Let's begin with a tyrosine. It sits in a β-strand near the start of our target, an Lrp/AsnC family transcriptional regulator from Halobacteria, and offers a binder both an aromatic ring and a hydroxyl. Our binder is an antibody Fv.

Here is the target: MVTAYVMIKANTANVKQLSDAIHGVDAVESCHIVAGDVDLIAKLTADNPDGILEVVGEELRGLEGVEETQTYLTMSEPAAT

And here is the starting design: VH: QVQLVQSGAEVKKPGSSVKVSCKASGGTLSNQDVSWVRQAPGQGLEWMGWIIQFIDFTNYAQKFQGRVIITADESSNTAYMELNSLKSEDTAVYYCAKGSTEGEDEETIIFGGPLGIWGQGTMVTVSS VL: DIVLTQTPLSLPVSLGDQASISCRSSQSLQDSSGNSQFHWYLQKPGQSPKLLIYKESNRFSGVPDRFSGSGSGTDFTLKISRVEAEDLGVYFCSQSYFFAPYTFGAGTKLELK

H: marks the heavy chain, L: the light chain, and target residues have no prefix; numbering runs sequentially along each chain. Every structure and binding outcome here is a computational estimate, and none has been measured.

Our tyrosine is Tyr5. At the outset, CDR-H2 covers it and nearby Met7, Ile41 and Tyr72. CDR-H3 runs along Val34 and Ala35 to the loop holding Gly36 and Asp37, while the light chain reaches toward Lys9. Each candidate is built on the running best and compared with it.

## Candidate 1

Following H:Gly113→His, predicted binding is enhanced. The glycine, in CDR-H3, makes a backbone hydrogen bond to Asp37; the histidine rests against Gly36 instead. Meanwhile H:Phe111 gains a backbone-to-backbone bond with Asp37, and H:Phe57 reaches Ile41. The added side chain may help seat CDR-H3 against the target's loop. This becomes the running best.

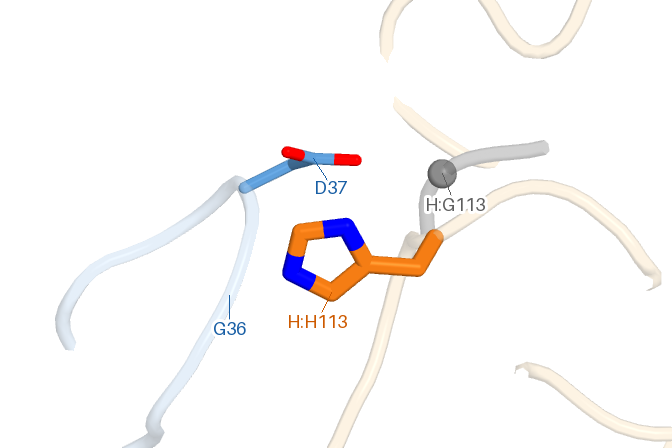
H:Gly113→His beside Gly36 and Asp37, with the old side chain in gray, the new in orange and target residues in blue. Dashes in these pictures mark polar contacts in a single prediction; the text counts only contacts that most of the models share.

## Candidate 2

What H:Trp50→Met + H:Ile109→Thr + L:Phe98→Leu + L:Ala100→Asp does to predicted binding is weaken it greatly. No dependable complex emerges. In the running best, H:Trp50 touches Met7, H:Ile109 lies against Val34, and L:Phe98 spans Lys9, Val38, Thr69 and Gln70. Trimming these hydrophobic groups while adding a charge near Tyr72 may be too much at once, but we cannot single out a cause.

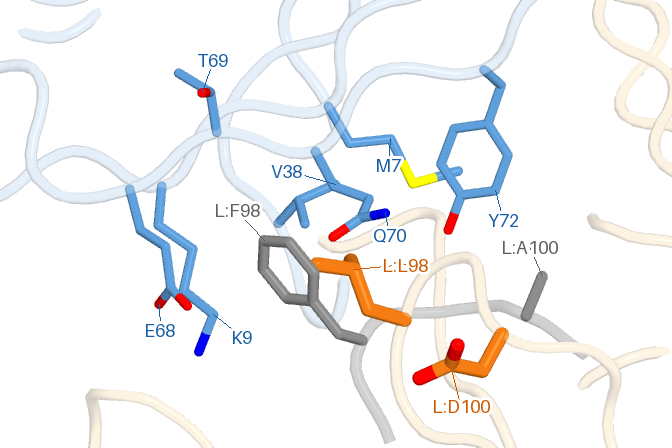
L:Phe98→Leu + L:Ala100→Asp laid onto the earlier pose, near Lys9, Val38, Gln70 and Tyr72.

## Candidate 3

The predicted effect of H:Trp50→Lys + H:Asp56→Tyr + L:Ser32→His + L:Phe99→Lys on binding is strongly negative. Again the binder cannot be placed reliably. Lysines replace aromatic rings beside Met7 and Tyr72, where charge could be costly to bury. The other substitutions alter residues that hydrogen-bond to Tyr5 and Glu67, so the blame may be shared.

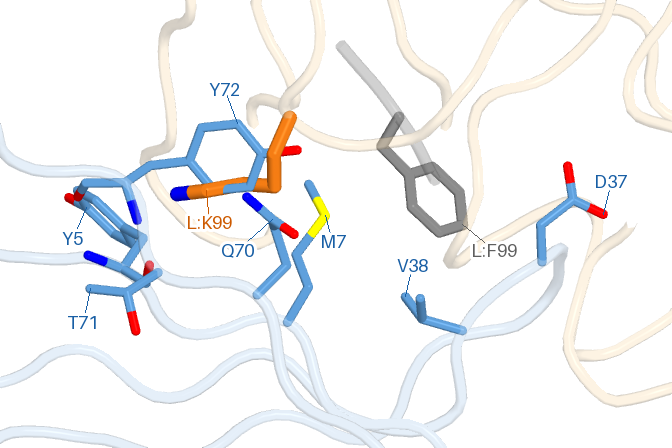
L:Phe99→Lys superimposed on the earlier pose, with Met7, Val38, Gln70 and Tyr72.

## Candidate 4

Now L:Phe98→Tyr, modelled against the target: a loss in affinity. This CDR-L3 residue keeps its backbone bond to Tyr72 and its contact with Val38, but lets go of Lys9, Thr69 and Gln70. H:Ile109 also loses Val34. The only addition is a hydroxyl, which suggests that the longer, more polar ring cannot sit where phenylalanine does.

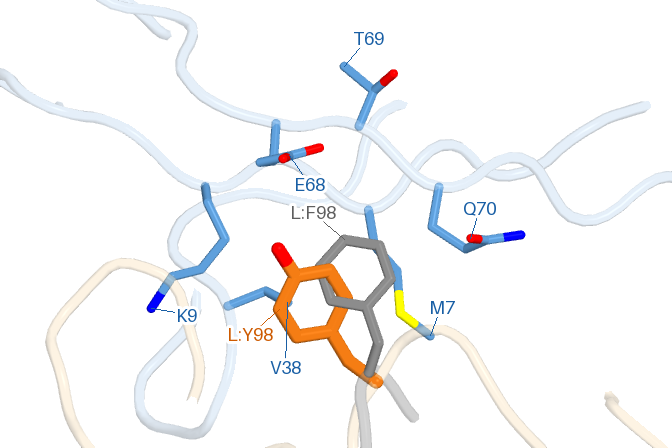
L:Phe98→Tyr among Lys9, Val38, Thr69 and Gln70.

## Candidate 5

For the binder in complex with the target, H:Phe57→Gly + H:Thr108→Ile + L:Asp31→Ser is predicted to reduce affinity sharply. The model finds no convincing arrangement. Glycine removes the ring covering Tyr5, Met7, Ile41 and Tyr72, serine cannot keep the salt bridge to Lys9, and isoleucine adds bulk beside Val34 and Ala35. The missing ring is a natural suspect, though it is not tested alone here.

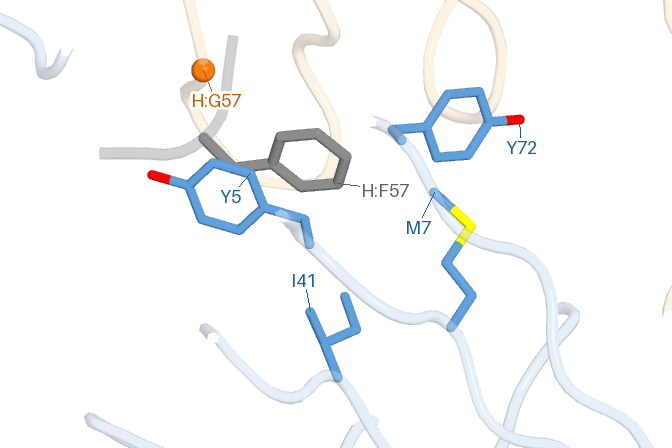
H:Phe57→Gly facing Tyr5, Met7, Ile41 and Tyr72.

## Candidate 6

Following H:Thr108→Ile + H:Ile110→Val + H:Gly112→Pro + L:Ala100→Asp, computed binding is greatly reduced, and we have no trustworthy pose. Of the original residues, only H:Thr108 makes substantial contact; the others just graze Ala35, Asp37 and Tyr72. Proline restricts the backbone and might disturb the neighbouring bonds from H:Phe111, but any of these substitutions could contribute.

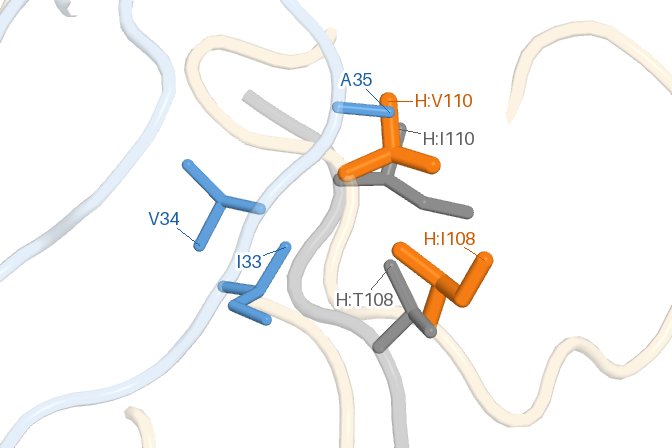
H:Thr108→Ile + H:Ile110→Val alongside Ile33, Val34 and Ala35.

## Candidate 7

What H:Phe57→Trp + H:Gly112→Asp + L:Phe98→Thr + L:Ala100→Leu is predicted to do to binding is strengthen it. Tryptophan covers the same Tyr5, Met7, Ile41 and Tyr72 patch with a broader ring, which plausibly helps. Yet H:Asp112 puts negative charge near Asp37, L:Thr98 has no lasting target contact, and L:Leu100 only brushes Tyr72. Elsewhere, L:Ser32 trades Glu67 for Lys9, and H:Asn59 leaves Tyr72.

We cannot apportion credit, but the ring at L:98 is evidently dispensable in this combination. All four substitutions enter the running best.

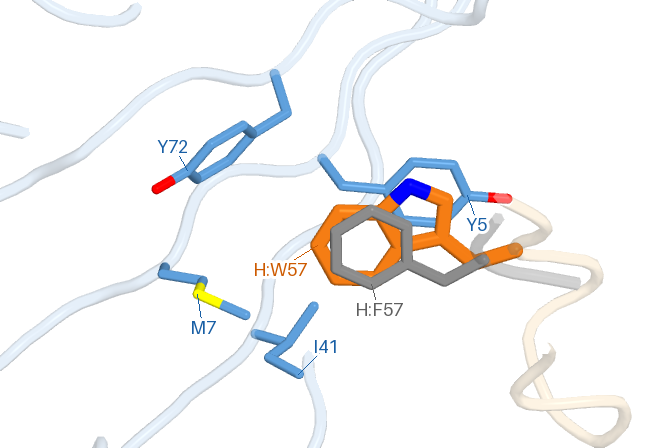
H:Phe57→Trp against Tyr5, Met7, Ile41 and Tyr72.

## Candidate 8

The effect of H:Thr108→Val on predicted binding is essentially neutral. Valine has threonine's branched shape, with a methyl in place of the hydroxyl. It keeps Val34 and exchanges Ala35 for Ile33, while L:Phe99 gains Val38 and L:Ser32 loses Lys9. The hydroxyl seems unnecessary, but with nothing gained overall, threonine stays.

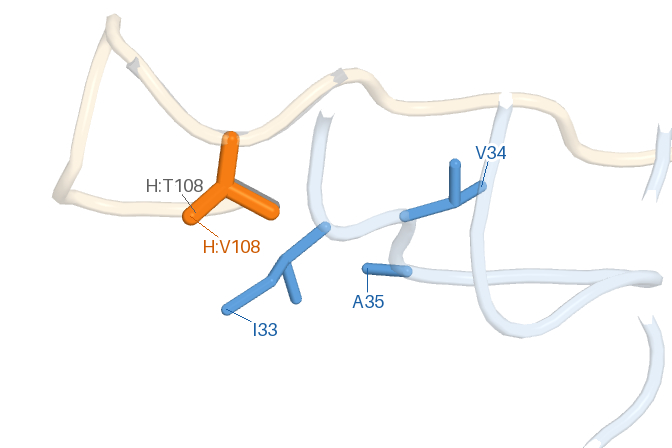
H:Thr108→Val next to Ile33, Val34 and Ala35.

## Candidate 9

Next, H:Asp56→Leu + H:Thr108→Val + L:Phe99→Val, modelled against the target: a loss in affinity. In the running best, H:Asp56 makes a backbone bond to Tyr5 and a salt bridge with Lys43; leucine keeps neither. Shrinking L:Phe99 gives up Met7 and Tyr72. Since H:Val108 is neutral alone and still lies along the strand, those other losses are the likelier explanation.

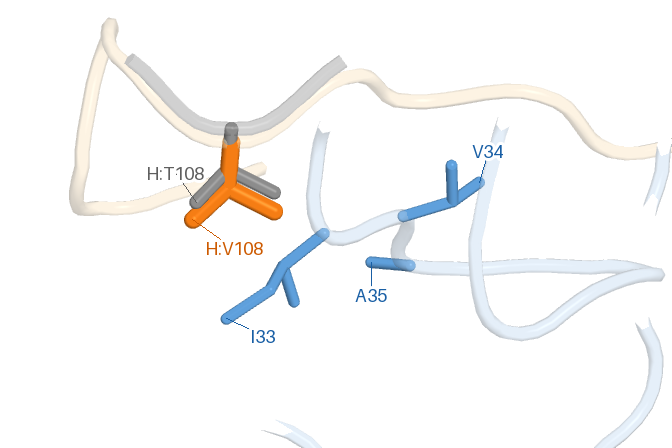
H:Thr108→Val in this combination, with Ile33, Val34 and Ala35.

## Candidate 10

For the complex, H:Thr108→Ser is predicted to be a strongly affinity-reducing change. We lose just a methyl group from the residue touching Val34 and Ala35, yet no credible pose remains. Set this beside valine: removing the hydroxyl is tolerated, while removing the methyl is not. A compact β-branched residue may both fill the space and favor an extended backbone.

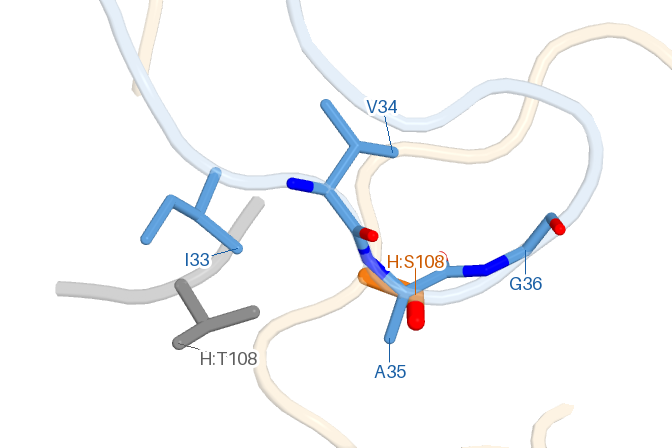
H:Thr108→Ser placed on the earlier pose, beside Ile33, Val34, Ala35 and Gly36.

## Candidate 11

Following H:Trp57→Ile + H:Phe111→Leu + L:Ser96→Asp, predicted binding is much reduced, with no reliable complex to inspect. Both heavy-chain rings normally meet Met7, and H:Trp57 also covers Tyr5, Ile41 and Tyr72. Smaller aliphatic groups may leave that surface poorly filled. L:Ser96 has no regular target contact, although a charge there could act indirectly.

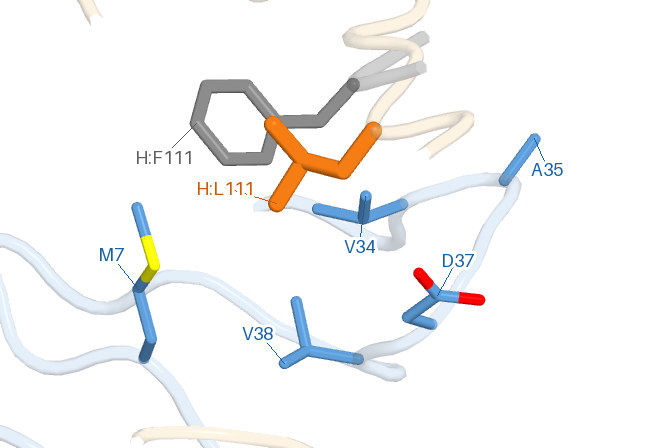
H:Phe111→Leu near Met7, Val34, Ala35 and Asp37.

## Candidate 12

What H:Thr108→Ala + H:Phe111→Lys + L:Asp31→Glu does to computed binding is weaken it severely. Much survives: H:Lys111 keeps the Met7 contact and the backbone bonds to Ala35 and Asp37, and L:Glu31 still pairs with Lys9. But alanine gives up Val34 and Ala35, scarcely reaching Ile33. That echoes the serine result, though lysine's charge beside Met7 may also cost something.

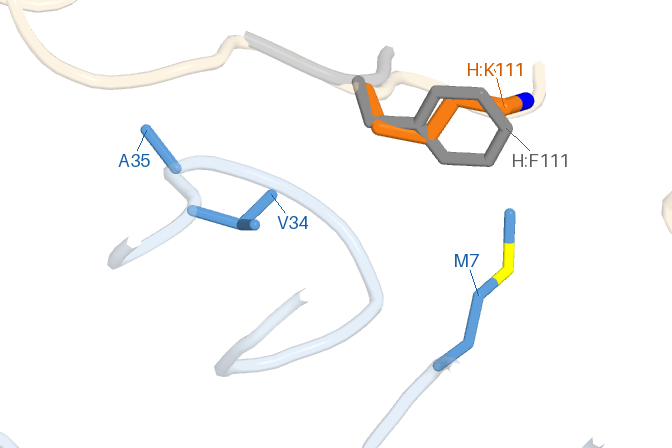
H:Phe111→Lys with Met7, Val34 and Ala35.

## Candidate 13

The predicted effect of H:Ile55→Thr + H:Phe111→Trp + H:Asp112→Asn on binding is heavily negative. The binder's placement becomes uncertain, even though asparagine removes the like charge near Asp37. Threonine offers less hydrophobic surface where H:Ile55 meets Tyr5, His32 and Ile41, and tryptophan may be too large beside Met7. We cannot separate these possibilities.

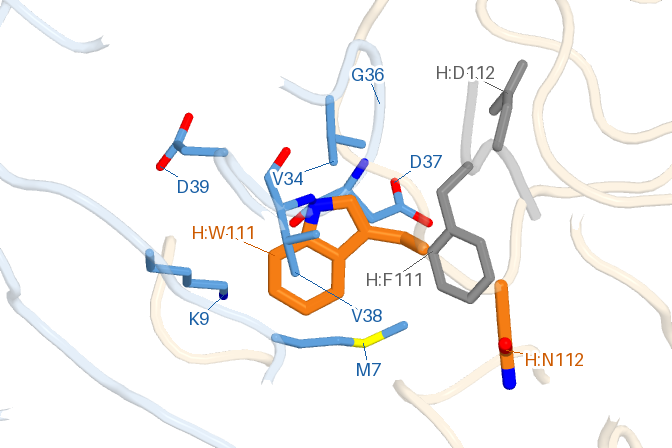
H:Phe111→Trp + H:Asp112→Asn laid onto the earlier pose, near Met7, Val34, Gly36 and Asp37.

## Candidate 14

Here is H:Phe54→Leu + H:Ile110→Tyr + H:Asp112→Ile, modelled against the target: a gain in affinity. Leucine settles against His32 and tyrosine against Ala35, where their predecessors make only glancing contact. H:Ile112 lightly touches Ala35 and Gly36 and brings no charge to repel Asp37. H:Ile109 also shifts from Val34 to Ile41. Closer fit and less repulsion may both contribute, and the whole set joins the running best.

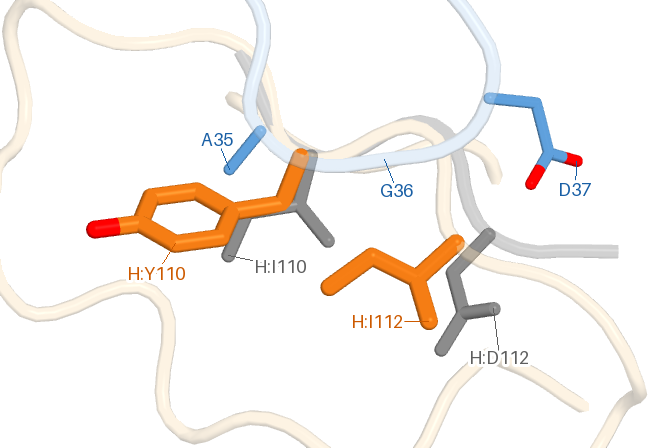
H:Asp112→Ile + H:Ile110→Tyr by Ala35, Gly36 and Asp37.

## Candidate 15

For the binder in complex with the target, H:Asp33→Ile is predicted to enhance affinity. Neither residue makes sustained target contact from this CDR-H1 position. Elsewhere, H:Phe111 takes over Ile41 from H:Trp57, and L:Ser33 bonds to Lys9. However, H:Phe111 and H:His113 lose their hydrogen bonds to Asp37, and L:Asp31 moves near that like charge. These mixed changes don't explain the gain, which may come from within the binder. We carry the isoleucine forward.

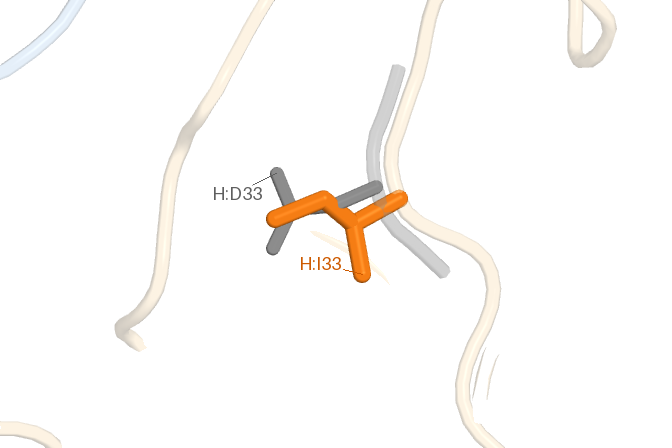
H:Asp33→Ile, with no target residue close enough to draw.

## Candidate 16

Following H:Trp57→Ile, predicted binding is greatly reduced. Isoleucine touches Tyr5 and Ile41 but gives up Met7 and Tyr72, and the pose shifts. H:Ile55 loses its hold on Tyr5 and H:Leu54 leaves His32, despite new contacts with Met7 and Val34 elsewhere. This time the substitution is isolated, so we can infer that hydrophobicity alone is insufficient: a broad ring seems to hold CDR-H2 in position.

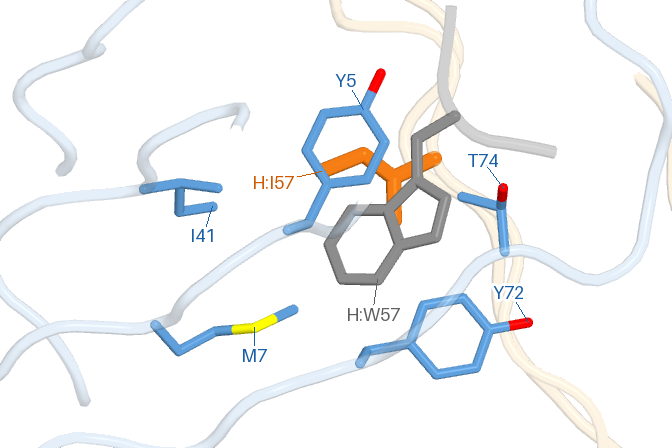
H:Trp57→Ile amid Tyr5, Met7, Ile41, Tyr72 and Thr74.

## Candidate 17

What H:Pro114→Gly does to predicted binding is leave it about as it is. Neither residue engages the target consistently. H:Glu107 gains a backbone bond to His32, while H:Thr108 loses Ala35. Proline's rigidity appears to matter little here, and the running best is unchanged.

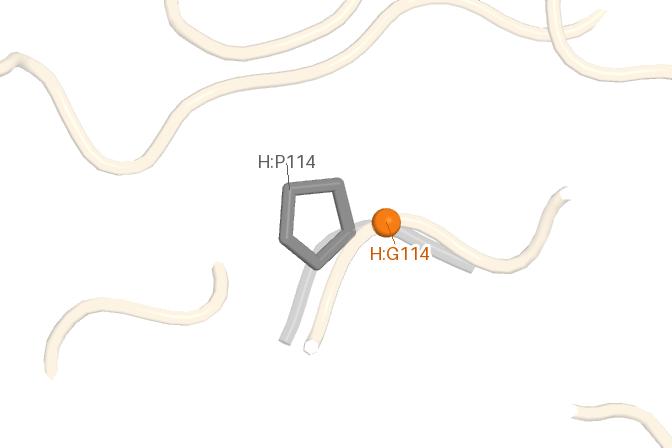
H:Pro114→Gly, with no target residue near enough to show.

## What this target wants

The best design overall is candidate 15, with a confidently modelled interface and far better predicted binding than the start. It carries H:Ile33, H:Leu54, H:Trp57, H:Tyr110, H:Ile112, H:His113, L:Thr98 and L:Leu100.

Its sequence is: VH: QVQLVQSGAEVKKPGSSVKVSCKASGGTLSNQIVSWVRQAPGQGLEWMGWIIQLIDWTNYAQKFQGRVIITADESSNTAYMELNSLKSEDTAVYYCAKGSTEGEDEETIYFIHPLGIWGQGTMVTVSS VL: DIVLTQTPLSLPVSLGDQASISCRSSQSLQDSSGNSQFHWYLQKPGQSPKLLIYKESNRFSGVPDRFSGSGSGTDFTLKISRVEAEDLGVYFCSQSYTFLPYTFGAGTKLELK

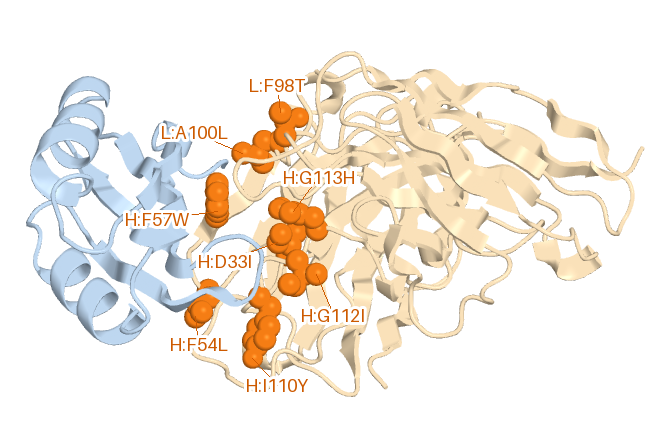
The final complex, with the target in pale blue, the binder in pale orange and side chains that differ from the start as orange spheres.

Come back to Tyr5. The predictions favor a broad aromatic at H:57 spanning that tyrosine, Met7 and Tyr72. Around it, the best design has hydrophobic H:Leu54 and H:Ile55 against His32, acidic H:Asp56 paired with Lys43, and L:Phe99 over Met7 and Tyr72.

Along Ile33 to Ala35, the predictions favor a CDR-H3 that pairs backbone to backbone through H:Ile109 and H:Phe111, with a small branched residue, threonine or valine, at H:108. They also favor histidine over glycine at H:113, and isoleucine over aspartate at H:33, away from the target. Tyrosine at H:110 and uncharged isoleucine at H:112 have support only as part of a group. At the polar edge, L:Ser32 and L:Ser33 bond to Lys9, while L:Gln37 and L:Lys55 meet Asp37.

The clearest things to avoid, on these predictions, are losing the ring at H:57, shrinking H:108 to serine, and putting tyrosine at L:98. Replacing H:Phe111 or placing charges beside Met7 and Tyr72 also looks risky, though that evidence comes only from combined substitutions.